The target was an SsgA family sporulation and cell division regulator from Thermocrispum.

Target sequence: MMFEHDIRKTLDAQVTVNGSTPRPMDVQFRYSPEDPYALWMVFPTQTWCFARDLLLDALDGVPSGKGDVHIHSEDDKLCVHISSPDGRAQIRFPRSEVAAFAAGSTALVPRGAETDYLDLDAVLAKIFASSASADWTPQR

The starting design was a 93-residue minibinder with four helices: MISDEEVERRLESIERRLDAYLGGRGGALYPYFKAGIEFFRELFSKPPDEVDYERARNLIEELREVAAAAKSQELEFMLDDLERIADEWEASA

The site on the target combined strands and loops around W40, C49, G67 and P85 with a hydrophobic stretch comprising L120, L124, I127, F128 and W136. Acidic residues, including D35, D86 and D121, were scattered across it. All structures here were modeled, so every effect on binding is a prediction rather than a measurement.

The first design changed the binder's Q to K at position 73 and M to I at position 78, both in helix 4. Neither original residue touched the target consistently. Predicted binding improved, and this became the working design. The new residues also lacked steady contacts, leaving the gain unexplained.

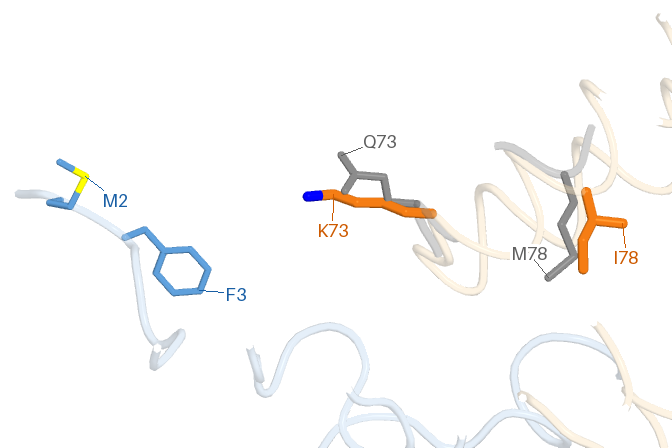
Q to K at position 73 and M to I at position 78 are shown with target M2 and F3, with old side chains gray, new ones orange and target residues blue. Here and below, any dashes link polar atoms that lie close in one sampled model; the text goes by what most predictions agree on, which may be fewer bonds.

Next came E to R at position 12 in helix 1 and L to A at position 59 in helix 3. E12 had no regular partner, while L59 rested against target W136. Predicted binding was essentially unchanged, and neither mutation was kept. R12 found no partner and A59 still reached W136, suggesting that a small side chain sufficed there.

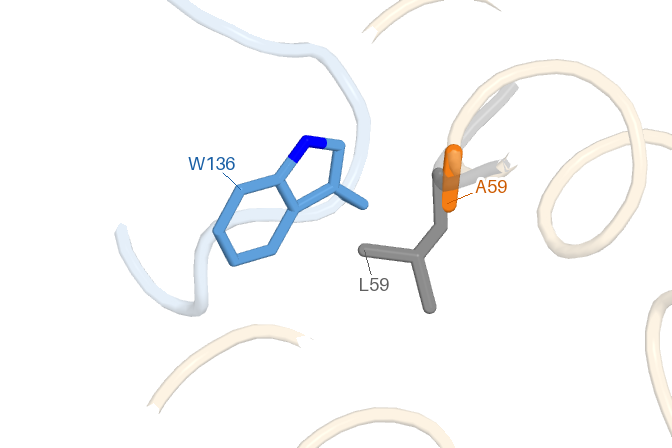
L to A at position 59 is shown with target W136.

The third design combined A to V at position 20 in helix 1 with A to E at position 28 in helix 2. A20 touched target V69 and shared a backbone hydrogen bond with target A51, while A28's backbone bonded to target D121. Computed binding went down sharply. Both bonds survived and V20 added target F50 and G67, but other binder residues lost packing against target P85, G67 and P138. The branched valine may have shifted the binder.

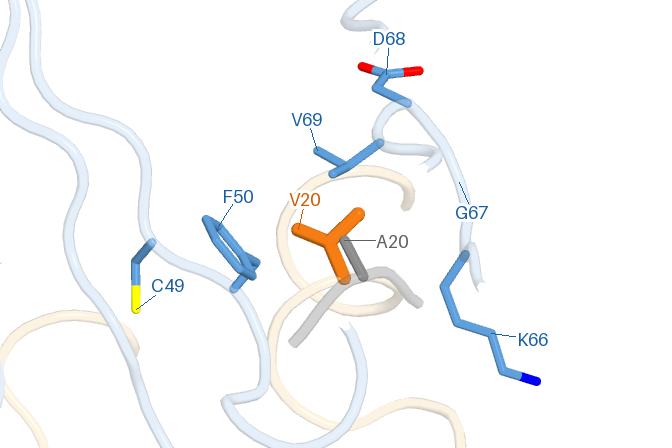
A to V at position 20 appears with target F50, G67 and V69.

A to R at position 20 was then paired with Y to I at position 32. A20 lay against target V69, and Y32, in helix 2, against target L124, F128 and W136. This scored far below the working design. No reliable bound arrangement emerged; crowding by arginine and loss of the aromatic ring were both plausible causes.

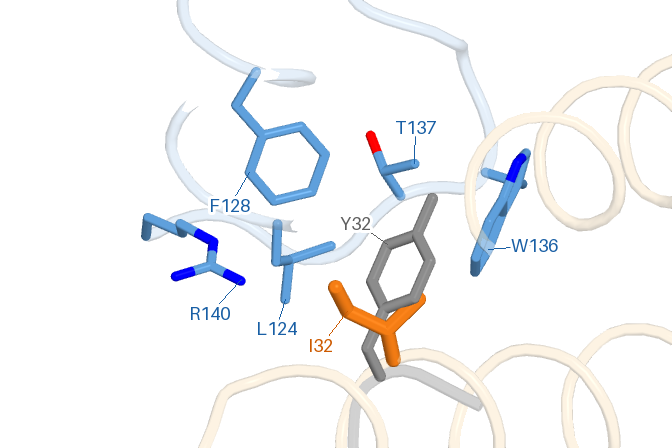
Y to I at position 32 is overlaid on the earlier pose with target L124, F128 and W136.

Another design changed L to F at position 59, beside target W136, and E to D at position 74, where helix 4 met target C49. The pair was predicted to impair binding severely. The binder's placement became uncertain, so contacts could not show whether the bulkier ring or the shorter acid mattered.

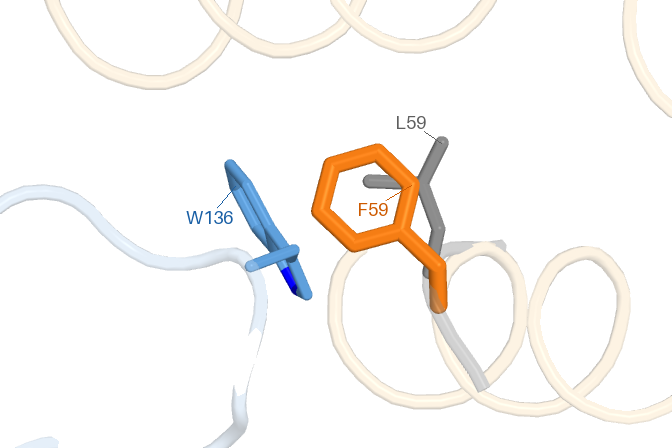
L to F at position 59 is superimposed on the earlier pose beside target W136.

The sixth design joined A to G at position 35 in helix 2 with L to A at position 59. The old residues touched target P138 and W136, respectively. Computed binding went up, and both mutations were carried forward. G35 grazed W136, A59 stayed against it, and binder E12 gained contact with target P85. Smaller residues may have let the helices settle around the tryptophan.

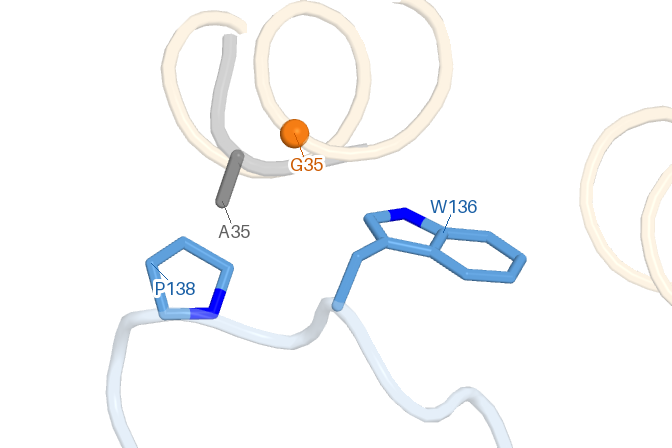
A to G at position 35 is shown with target W136 and P138.

A to Q at position 20 followed, together with G to E at loop position 24. A20 adjoined target A51 and V69, and G24 brushed target K66. Predicted binding was reduced. Q20 added hydrogen bonds to the target backbone and E24 formed a salt bridge with K66, but binder R9 and E12 lost their packing against target P85. The new bonds may have come at the cost of displacing helix 1.

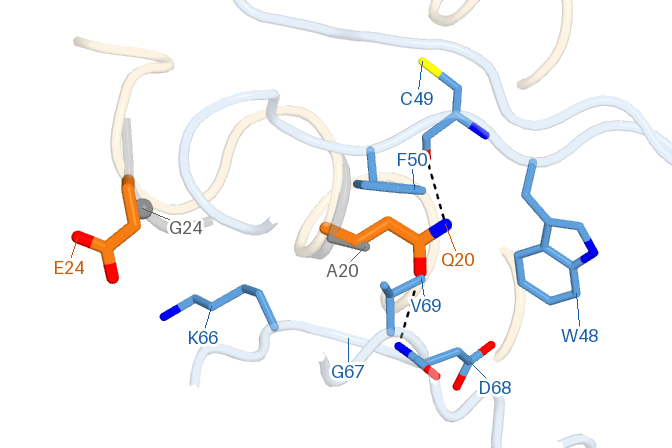
A to Q at position 20 and G to E at position 24 appear with target C49, K66, D68 and V69.

The eighth design carried R to H at position 9 and P to F at position 31. In helix 1, R9 touched target P85 and formed a salt bridge with target D86; P31, in helix 2, had no lasting contact. It was expected to be a weaker binder. H9 hydrogen-bonded to both partners, and F31 engaged nothing consistently. Mostly neutral histidine may have been a poor substitute for arginine's charge.

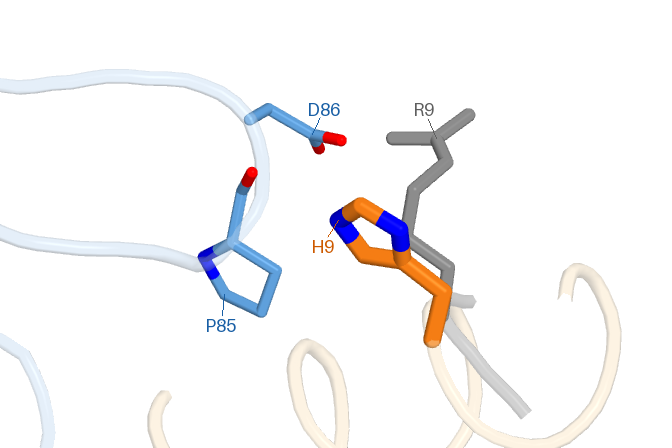
R to H at position 9 is shown with target P85 and D86.

R to G at loop position 25 was combined with A to I at position 59. R25 leaned on target Y37, and A59 on target W136. The result scored below the working design. I59 retained its contact, whereas G25 had none. Lost packing, a looser loop or extra bulk beside W136 could each have contributed.

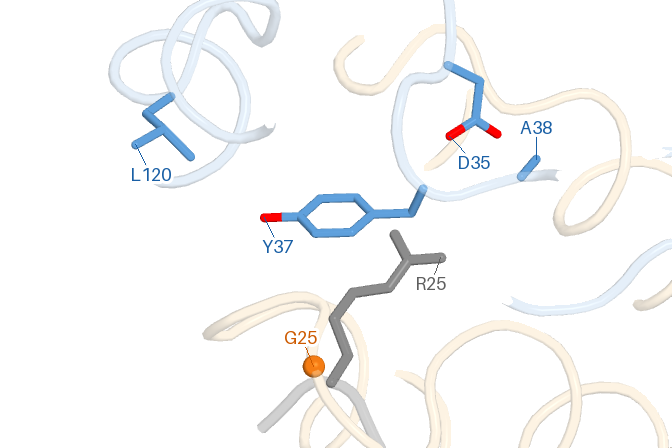
R to G at position 25 appears with target D35, Y37 and L120.

Two helix 1 arginines changed next: R to K at position 9 and R to L at position 17. R9 paired with target D86, while R17 only skimmed target D68. Predicted binding fell steeply. The complex could not be modeled with confidence, though reduced positive charge near these acids was a possible cause.

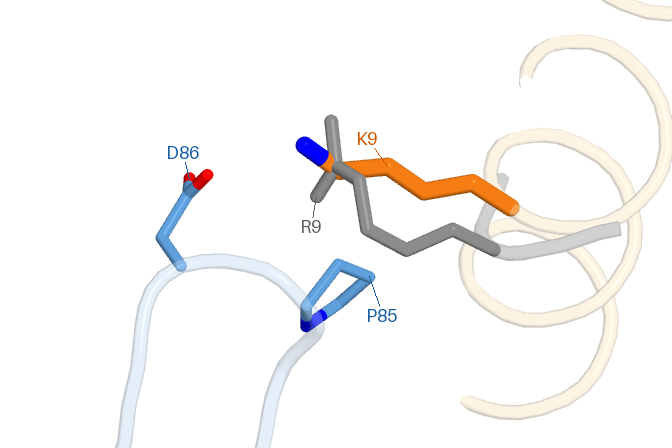
R to K at position 9 is shown with target P85 and D86.

The eleventh design introduced R to H at position 17, near target D68, and L to R at position 29, where helix 2 met target L120 and L124. It was expected to be a much weaker binder. H17 made only glancing contacts. R29 reached target Y37 and L120 but not L124, and binder K73 and E74 lost target W40. A charge probably suited the hydrophobic patch poorly, although H17 may have shared responsibility.

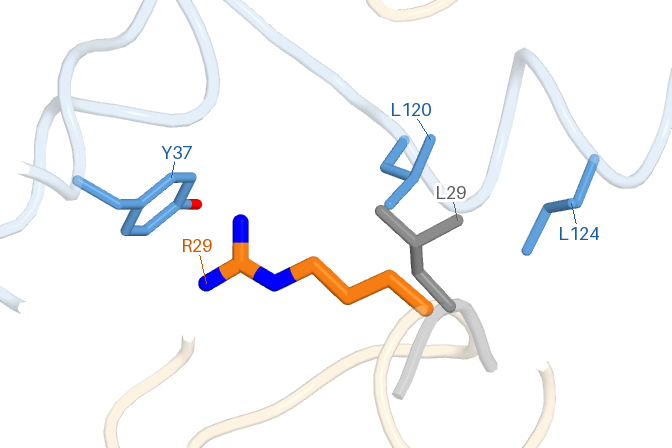
L to R at position 29 appears with target Y37, L120 and L124.

Then came E to S at position 62 in helix 3 and E to Q at position 74. E62 touched target A134, and E74 touched target W40 and C49. The pair was predicted to improve binding and entered the working design. S62 had no steady partner, Q74 kept both contacts, and binder R25 gained salt bridges to target D53 and E114. Removing two negative charges plausibly eased repulsion from the acidic target.

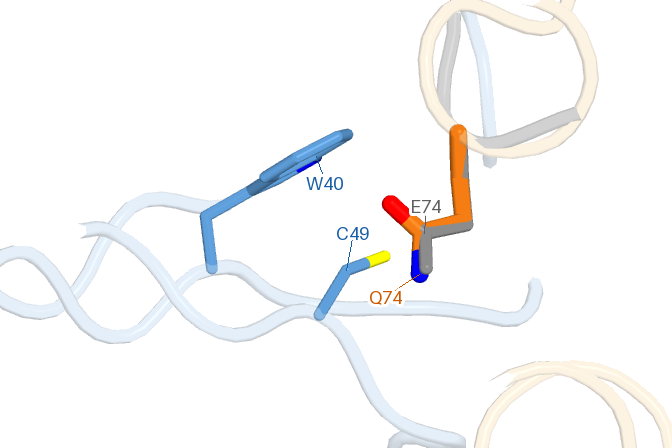
E to Q at position 74 is shown with target W40 and C49.

E to K at position 12 accompanied Y to R at position 32. E12 contacted target P85, while Y32 nestled among target L124, F128, A134 and W136. Computed binding went down. K12 lost its contact and R32 retained only W136, suggesting that arginine could not replace the ring's broad hydrophobic packing.

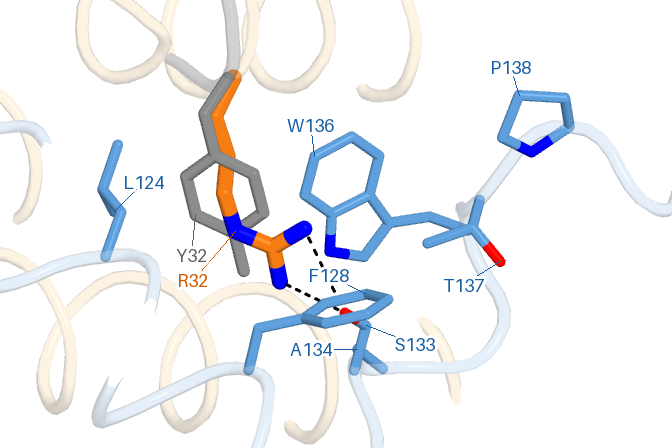
Y to R at position 32 appears with target L124, F128, A134 and W136.

The fourteenth design changed A to R at position 28 and F to L at position 77. A28's backbone bonded to target D121, and F77, in helix 4, touched target W40. It scored level with the working design and was set aside. Both interactions persisted and R28 reached target F128, but binder R25 lost its salt bridges. Gains and losses may have canceled.

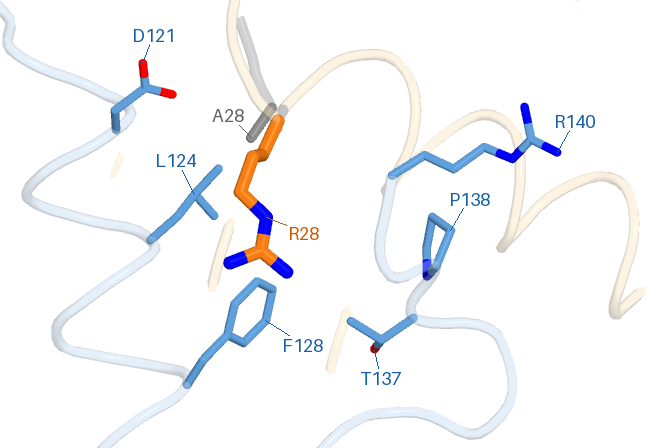
A to R at position 28 is shown with target D121, L124 and F128.

In helix 1, E to S at position 12 was paired with R to H at position 17. E12 rested on target P85, and R17 lightly touched target W48 and D68. Predicted binding was greatly reduced. H17 packed against W48 and hydrogen-bonded to D68, but S12 lost P85 and binder R16 lost its bond to target S83. Every design replacing R17 had fared badly, hinting that its charge mattered, though it never changed alone.

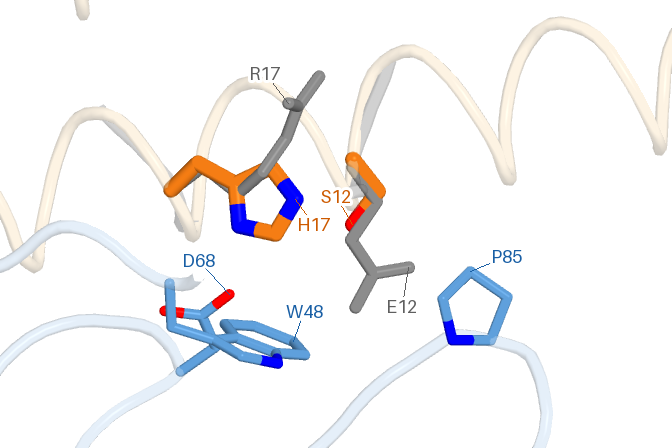
R to H at position 17 and E to S at position 12 appear with target W48, D68 and P85.

R to E at position 25 was tried with A to D at position 28. R25 touched target Y37 and paired with target D53 and E114, while A28's backbone bonded to target D121. This scored far below the working design. No dependable pose was found, but repulsion between the new acids and the target's own was a likely explanation.

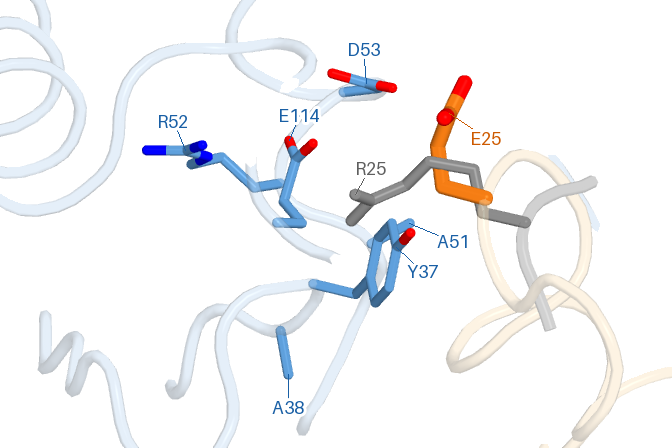
R to E at position 25 is shown with target Y37, D53 and E114.

The best design overall was the twelfth, with predicted binding far above the start and a confidently modeled interface. It carried A to G at position 35, L to A at position 59, E to S at position 62, Q to K at position 73, E to Q at position 74 and M to I at position 78.

Final sequence: MISDEEVERRLESIERRLDAYLGGRGGALYPYFKGGIEFFRELFSKPPDEVDYERARNAIESLREVAAAAKSKQLEFILDDLERIADEWEASA

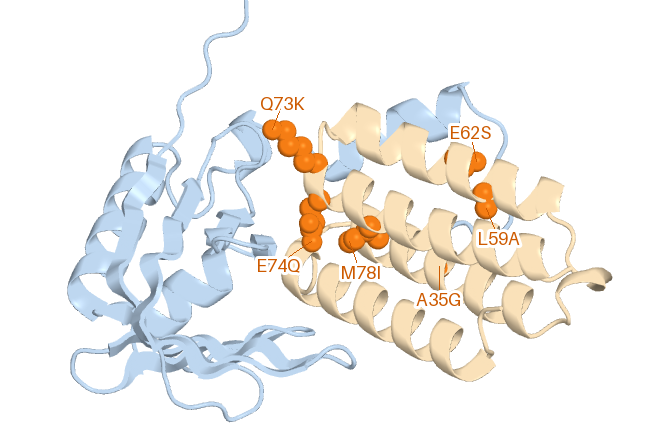
The final complex shows the target in pale blue and the binder in pale orange, with side chains that differ from the start as orange spheres.

Because mutations came in pairs, preferences at single positions remained inferences. Along the target's strands and acidic loops, the predictions favored arginine at binder positions 9, 17 and 25, and a small alanine at position 20, where the two backbones met. Binder R16 and Y21 supplied hydrogen bonds but were never varied. Against the target's hydrophobic stretch, they favored leucine at position 29, aromatic tyrosine at 32, and small residues at 35 and 59, supported by the untested binder residues F39, L63 and V66. Neutral polar residues suited positions 62 and 74. The changes to avoid, by these predictions, were added bulk at 20 or 59, charge at 29 or 32, and acids at 25 and 28.